The target is the spore coat protein GerQ from Bacillaceae, possibly a single domain of it: MQPSGGYLPPQGQPGQPMQPMQPGQLATAAPSPAAFLEQSYVENILRANRGKIATVYMTFTGQTQEQVFVGYIIGAGRDHIALKDVNSNKTYILLQIYLDYITFDEQITYPFPT

The starting design is a 69-residue minibinder: EVYPFKDPEMTKKVVKKFKKIAKRNGIDFDVKSEDDIEEALINFLRALMKKLGSSSLIFKVPGVVFVIN

In silico complex, binder last:
Amino acid sequence: MQPSGGYLPPQGQPGQPMQPMQPGQLATAAPSPAAFLEQSYVENILRANRGKIATVYMTFTGQTQEQVFVGYIIGAGRDHIALKDVNSNKTYILLQIYLDYITFDEQITYPFPT
Amino acid sequence: EVYPFKDPEMTKKVVKKFKKIAKRNGIDFDVKSEDDIEEALINFLRALMKKLGSSSLIFKVPGVVFVIN
């Protein structure tokens, strides 16, 4: 609970992904999961756009060429994207650490206050 | 506010990723020391989106997510 629009997580166990990371405004002064800040934004955006077709561009470790996945957004978490392939019965769990960018052929819902 | 752009090492990583993707897509990307680097990155993302023919783009780099909608 934070009156100024920021949020400090309660002292918790290591590995808690819930830095109540508010979209885009939270700065932390302690060792924080800042490495996951952008992943939380991606998670929230994708969860607001479930069912849309996305093109997901990834670069895996040790590769120079991108890998491209086209599918319906099923869901997302802090560390992954769940994408139902448009061409098969497969559902991919794509790790956000390899994510470069995502495109859509439609406008997306931006779920953060403006 | 530009969190990753206060750290020169993080800024180098971000610029490196943009240059790699620019080369991959045949888009000119040149950041001068006098330019607002964030503005230059956003202009590049608009060019990328136009080249891909996409309506929206989410671009992830260390410390920042860019959204062009």

The site centers on the target strand running from D100 to F104. The binder's first strand pairs with it through backbone hydrogen bonds, and binder I21, L48, L52, L57 and F59 gather around target Y101. To one side lie the target's acidic E66 and D100, and to the other its nonpolar V42, I45, F104 and I108.

All structures and binding outcomes here are computed, and none has been tested by experiment. The starting design is the first running best.

## Y3S and I21R

Binder Y3, in a loop, has no steady target contact, while I21, in the first helix, rests on target Y101. Is this variant predicted to bind more tightly than the running best?

No, less tightly. S3 makes no steady contact either, and R21 leaves Y101 for a salt bridge with target D100. The new charge pair may be a poor trade for nonpolar packing, though Y3S could also contribute.

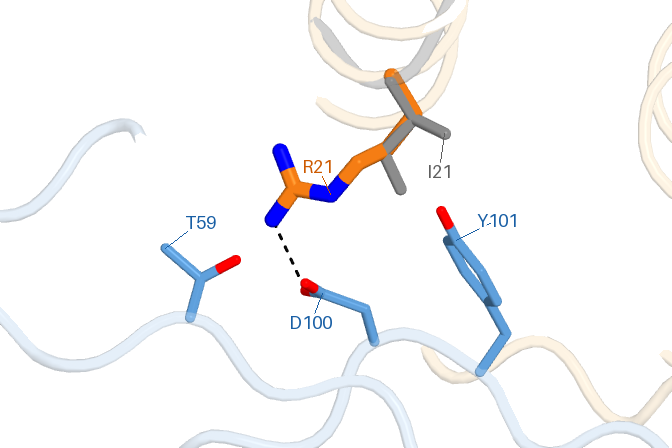
I21R near target T59, D100 and Y101, with the old binder overlaid on the new pose; old side chains are gray, new ones orange and target residues blue. Throughout, dashed lines are the polar contacts of just the one model drawn; some don't hold up in repeat predictions, and the text doesn't count them.

## F59M

Binder F59, in the first strand, lies against target Y101. Do the predictions give a reason to prioritize F59M?

No particular reason, as predicted binding is about the same. M59 still meets Y101, which suggests that a flexible nonpolar chain can stand in for the ring. The running best stays.

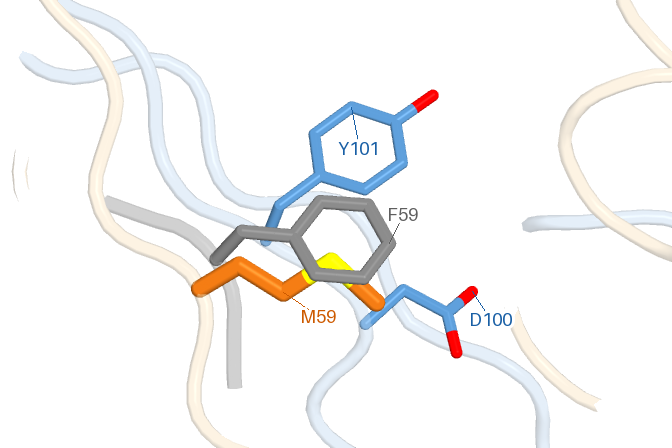
F59M beside target D100 and Y101.

## N69R

The binder's last residue, N69, touches target I108 and hydrogen-bonds to its backbone. Is N69R worth pursuing for binding?

No, it is predicted to bind worse. R69 keeps that bond and adds a backbone bond with target A34, but no longer packs against I108. The pose shifts, and binder K17 loses its salt bridge to target D100 while K60 loses contacts with target E38 and Q96. These losses may outweigh the gain.

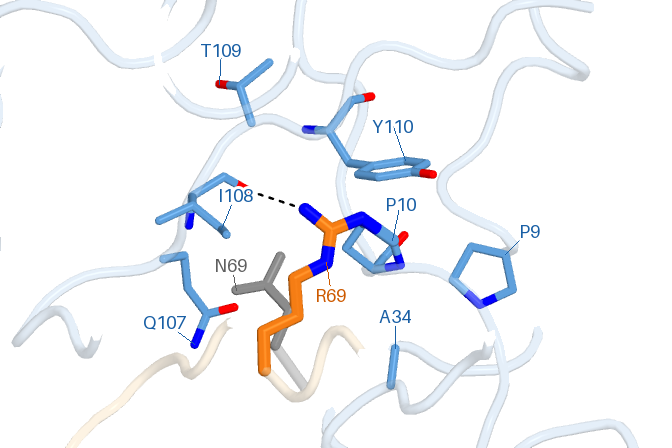
N69R near target A34, I108 and Y110, with the old binder overlaid on the new pose.

## S55K

Binder S55 begins the first strand. It pairs backbones with target F104, touches D105 and E106, and hydrogen-bonds to D105 and Q107. True or false: S55K strengthens predicted binding.

True, it improves. K55 keeps the F104 pairing and the contact with D105 and E106, but drops the bonds to D105 and Q107. Binder S56 gains a bond to the target's I108 backbone. A positive charge plausibly suits this acidic loop, although no salt bridge appears. This variant becomes the running best.

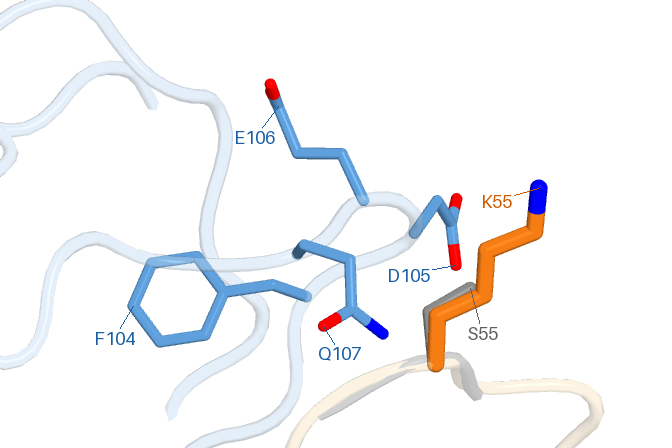
S55K beside target F104, D105, E106 and Q107.

## S54N and L57H

Binder S54, in a loop, touches and hydrogen-bonds to target T103. Binder L57, in the first strand, lies across target Y101 and T103. How do S54N and L57H together alter predicted binding?

They erode it severely, and the model cannot place the binder reliably. A polar histidine may sit badly where leucine covered Y101, but the effect of N54 cannot be separated out.

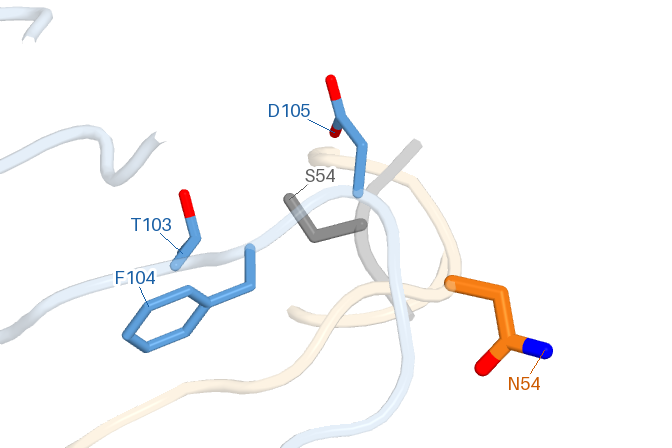
S54N near target T103, F104 and D105, with the variant overlaid on the earlier design's pose.

## N25Y

Binder N25, in the first helix, only grazes target Y101. Is the N25Y variant expected to hold the target more tightly than the running best?

No, less tightly. Y25 hydrogen-bonds to target E66 and Y101, but the pose moves and binder R24 loses its bond to target T59 and its salt bridge to D100. The bulky ring may gain its contacts at its neighbor's expense.

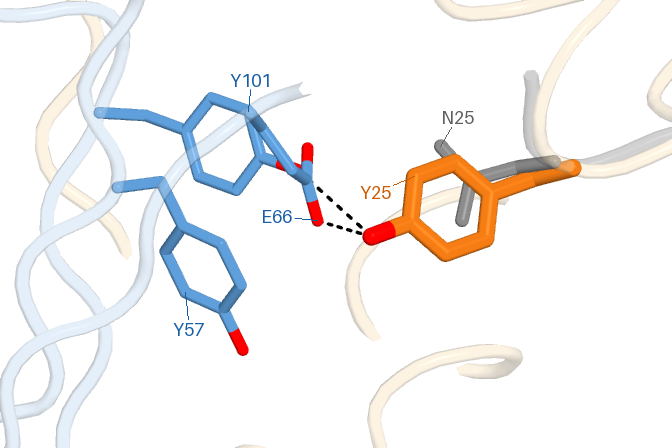
N25Y near target Y57, E66 and Y101, with the old binder overlaid on the new pose.

## K17R and R24D

In the binder's first helix, K17 forms a salt bridge with target D100 and bonds to the L99 backbone. Binder R24 forms salt bridges with target E66 and D100 and hydrogen bonds with T59 and T64. Should this pair of changes be prioritized?

No, predicted binding falls sharply. R17 bonds to the backbone of target L99 and D100 but makes no salt bridge. D24 loses the arginine's whole network and puts a negative charge close to E66. Repulsion in this acidic patch is a likely cause, though neither change is tested alone.

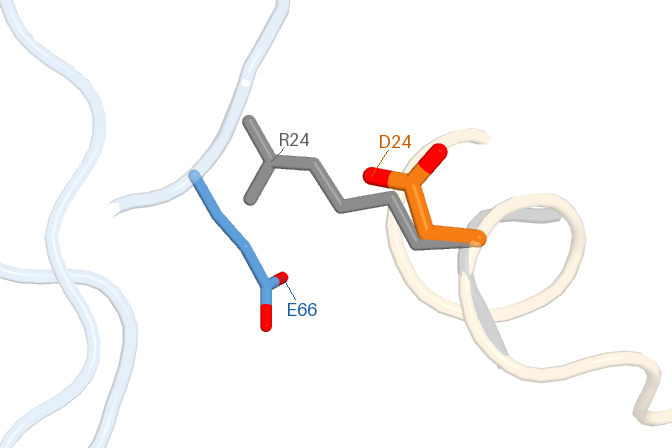
R24D near target E66, with the old binder overlaid on the new pose.

## K17R and I21R

Binder K17 engages target L99 and D100, and I21 now rests on both D100 and Y101. Is a variant with arginine at both positions worth pursuing?

No, it is predicted to bind far worse. Both arginines form salt bridges with D100, and position 21 again lets go of Y101. With binder R24 also nearby, positive charge may crowd one aspartate while the tyrosine loses some of its cover.

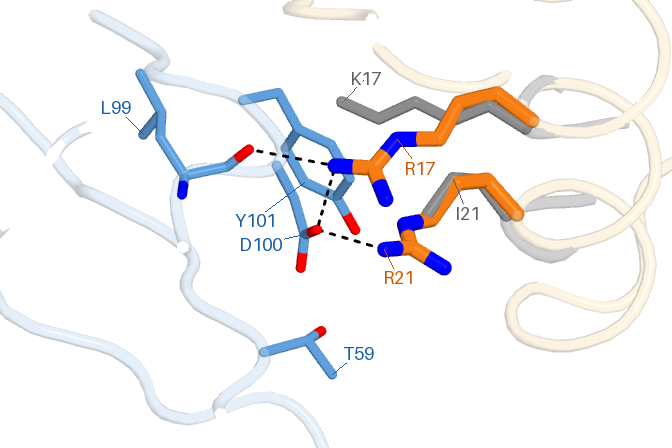
K17R and I21R near target T59, L99, D100 and Y101, with the old binder overlaid on the new pose.

## I21L and F59Y

Binder I21 and F59 both contact target Y101, and I21 also touches D100. True or false: I21L with F59Y strengthens predicted binding.

False, it gets weaker. Both new residues still meet Y101, and Y59 takes over the contact with D100. Binder K17 loses its packing against D100 and its bond to target L99, and R24 loses its bond to target T59. Even conservative changes may unsettle this cluster, though either could be responsible.

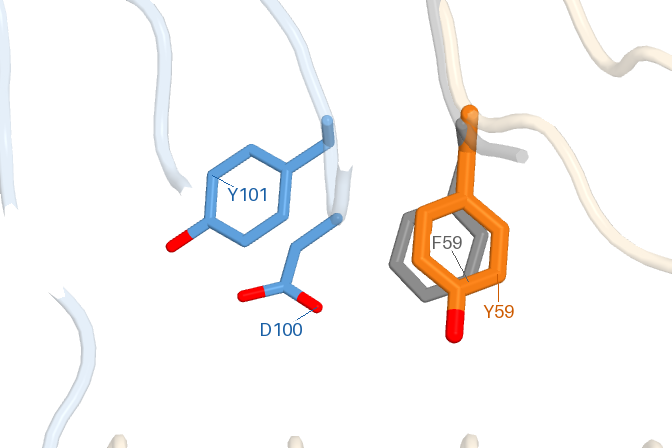
F59Y beside target D100 and Y101, with the old binder overlaid on the new pose.

## K55H and K60I

Binder K55 lies against target D105 and E106. Further along the strand, K60 touches target E38 and L99 and bonds to the backbone of Q96 and D100. What do K55H and K60I do to predicted binding?

They erode it greatly. H55 adds contacts with target Q107, while I60 keeps L99 and D100 but loses E38 and Q96. Each change removes a positive charge beside acidic target residues, which may explain the drop.

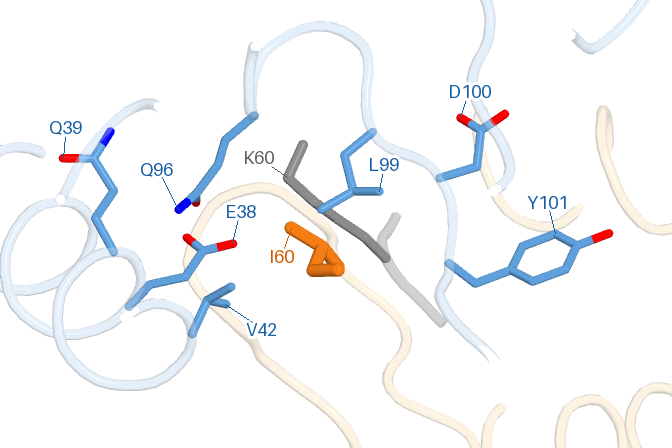
K60I among target E38, Q96, L99 and D100.

## L57E

Binder L57 covers target Y101 and T103. Does the L57E variant bind more tightly than the running best in the model?

No, far less tightly, and no dependable pose emerges. This single change shows how sensitive position 57 is. Glutamate probably brings a charge that is costly to bury where leucine supplied nonpolar packing.

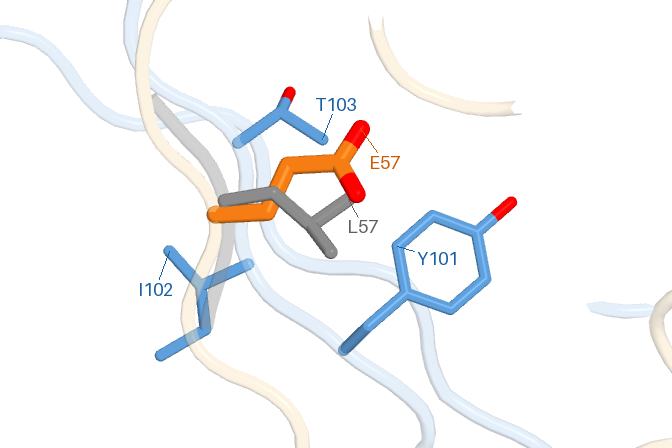
L57E beside target Y101, I102 and T103.

## M10F and V64A

Binder M10, in the first helix, makes no steady target contact, and V64, in the second strand, just brushes target E38. Does this pair of changes deserve priority?

Yes, predicted binding rises. F10 has no steady contact either, but A64 settles against target L37 and Q39, and binder V65 gains a backbone bond with target E38. The smaller side chain may let the strand approach more closely, though F10 could help indirectly. Both changes are carried into the new running best.

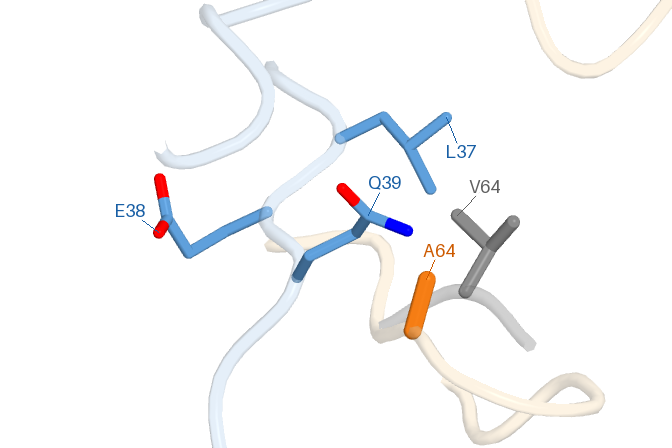
V64A near target L37, E38 and Q39, with the old binder overlaid on the new pose.

## L57Y

Binder L57 still spans target Y101 and T103. Is L57Y worth pursuing for binding?

No, it is predicted to bind worse. Y57 keeps T103 but loses Y101, and the pose shifts. Taken with the histidine and glutamate variants, this suggests that the position suits an aliphatic side chain of about leucine's size.

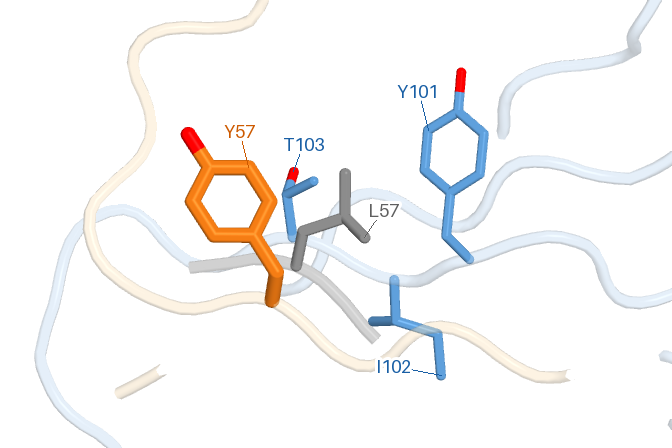
L57Y beside target Y101, I102 and T103.

## S54A and V61A

Binder S54 touches and hydrogen-bonds to target T103, while V61, in the first strand, has no steady target contact. True or false: S54A with V61A strengthens predicted binding.

True, it improves. A54 stays against T103 without the hydrogen bond, and A61 lightly touches target E38. Binder K60 regains a bond to the target's Q96 backbone and G63 bonds to E38, while K17 loses its bonds to the target backbone. Smaller side chains may ease the fit, but neither change can take the credit alone. This variant becomes the running best.

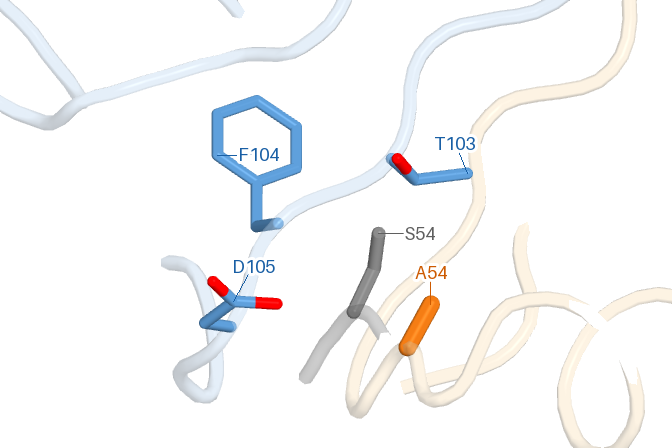
S54A beside target T103, F104 and D105.

## V15I

Binder V15, in the first helix, makes no lasting contact with the target. How does V15I affect predicted binding?

It leaves binding about as it is. I15 also stays clear of the target, so the extra carbon probably matters little. The running best is kept.

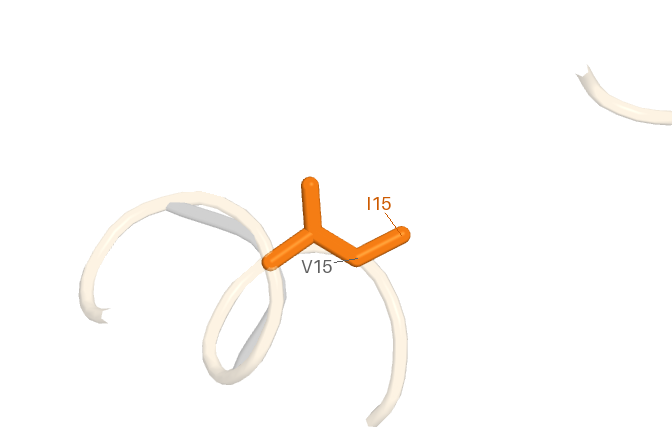
V15I, with the old binder overlaid on the new pose and no target residue near enough to draw.

## E1Q and I58V

Binder E1 has no steady target contact. Binder I58 packs against target I45, F104 and I108 and pairs backbones with I102. Is this variant predicted to bind more tightly than the running best?

No, about as tightly. Q1 remains out of contact, and the shorter V58 keeps I45 and the I102 pairing but loses F104 and I108. New contacts elsewhere, such as binder I42 with target L26, may compensate. Neither change is carried forward.

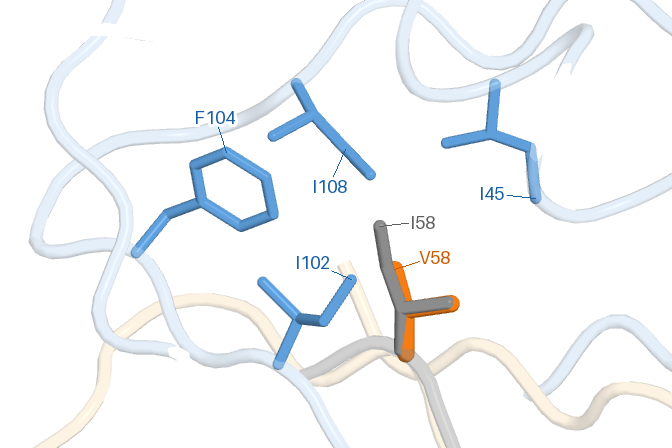
I58V near target I45, I102, F104 and I108, with the old binder overlaid on the new pose.

## What the target wants

The best design carries M10F, S54A, S55K, V61A and V64A. It is predicted to bind far better than the start, with a confidently modelled interface.

Its sequence is: EVYPFKDPEFTKKVVKKFKKIAKRNGIDFDVKSEDDIEEALINFLRALMKKLGAKSLIFKAPGAVFVIN

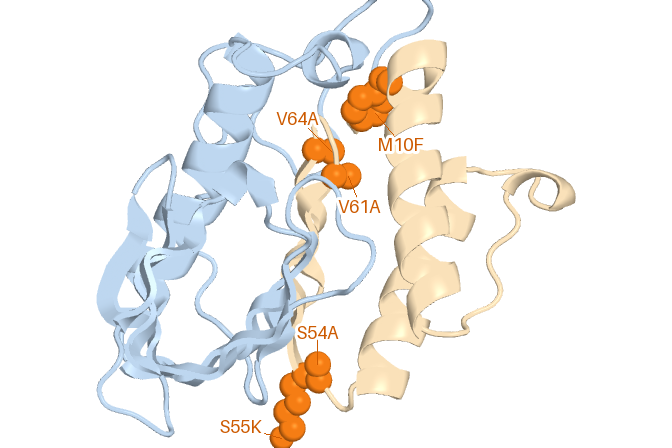
The final complex, with the target in pale blue, the binder in pale orange and side chains that differ from the start as orange spheres.

The predictions favor a binder strand, positions 55 to 60, paired with the target's D100 to F104, and a nonpolar cluster around target Y101. Binder L57 is the clearest requirement, joined by I21, L48, L52 and phenylalanine or methionine at 59. On the strand's other face, isoleucine or valine at 58 meets target I45.

They also favor positive side chains beside the target's acidic residues: binder K17 and R24 at D100 and E66, K55 at D105 and E106, and K60 near E38. Alanine suits binder positions 54, 61 and 64, though each was tried only alongside another change.

The predictions argue against charged, polar or aromatic replacements for binder L57, tyrosine at 25 and arginine at 69. On the evidence of paired changes, they also disfavor an acid at 24, arginine at 21 and giving up both lysines at 55 and 60. A new hydrogen bond or salt bridge tends not to pay in these models when it displaces existing contacts.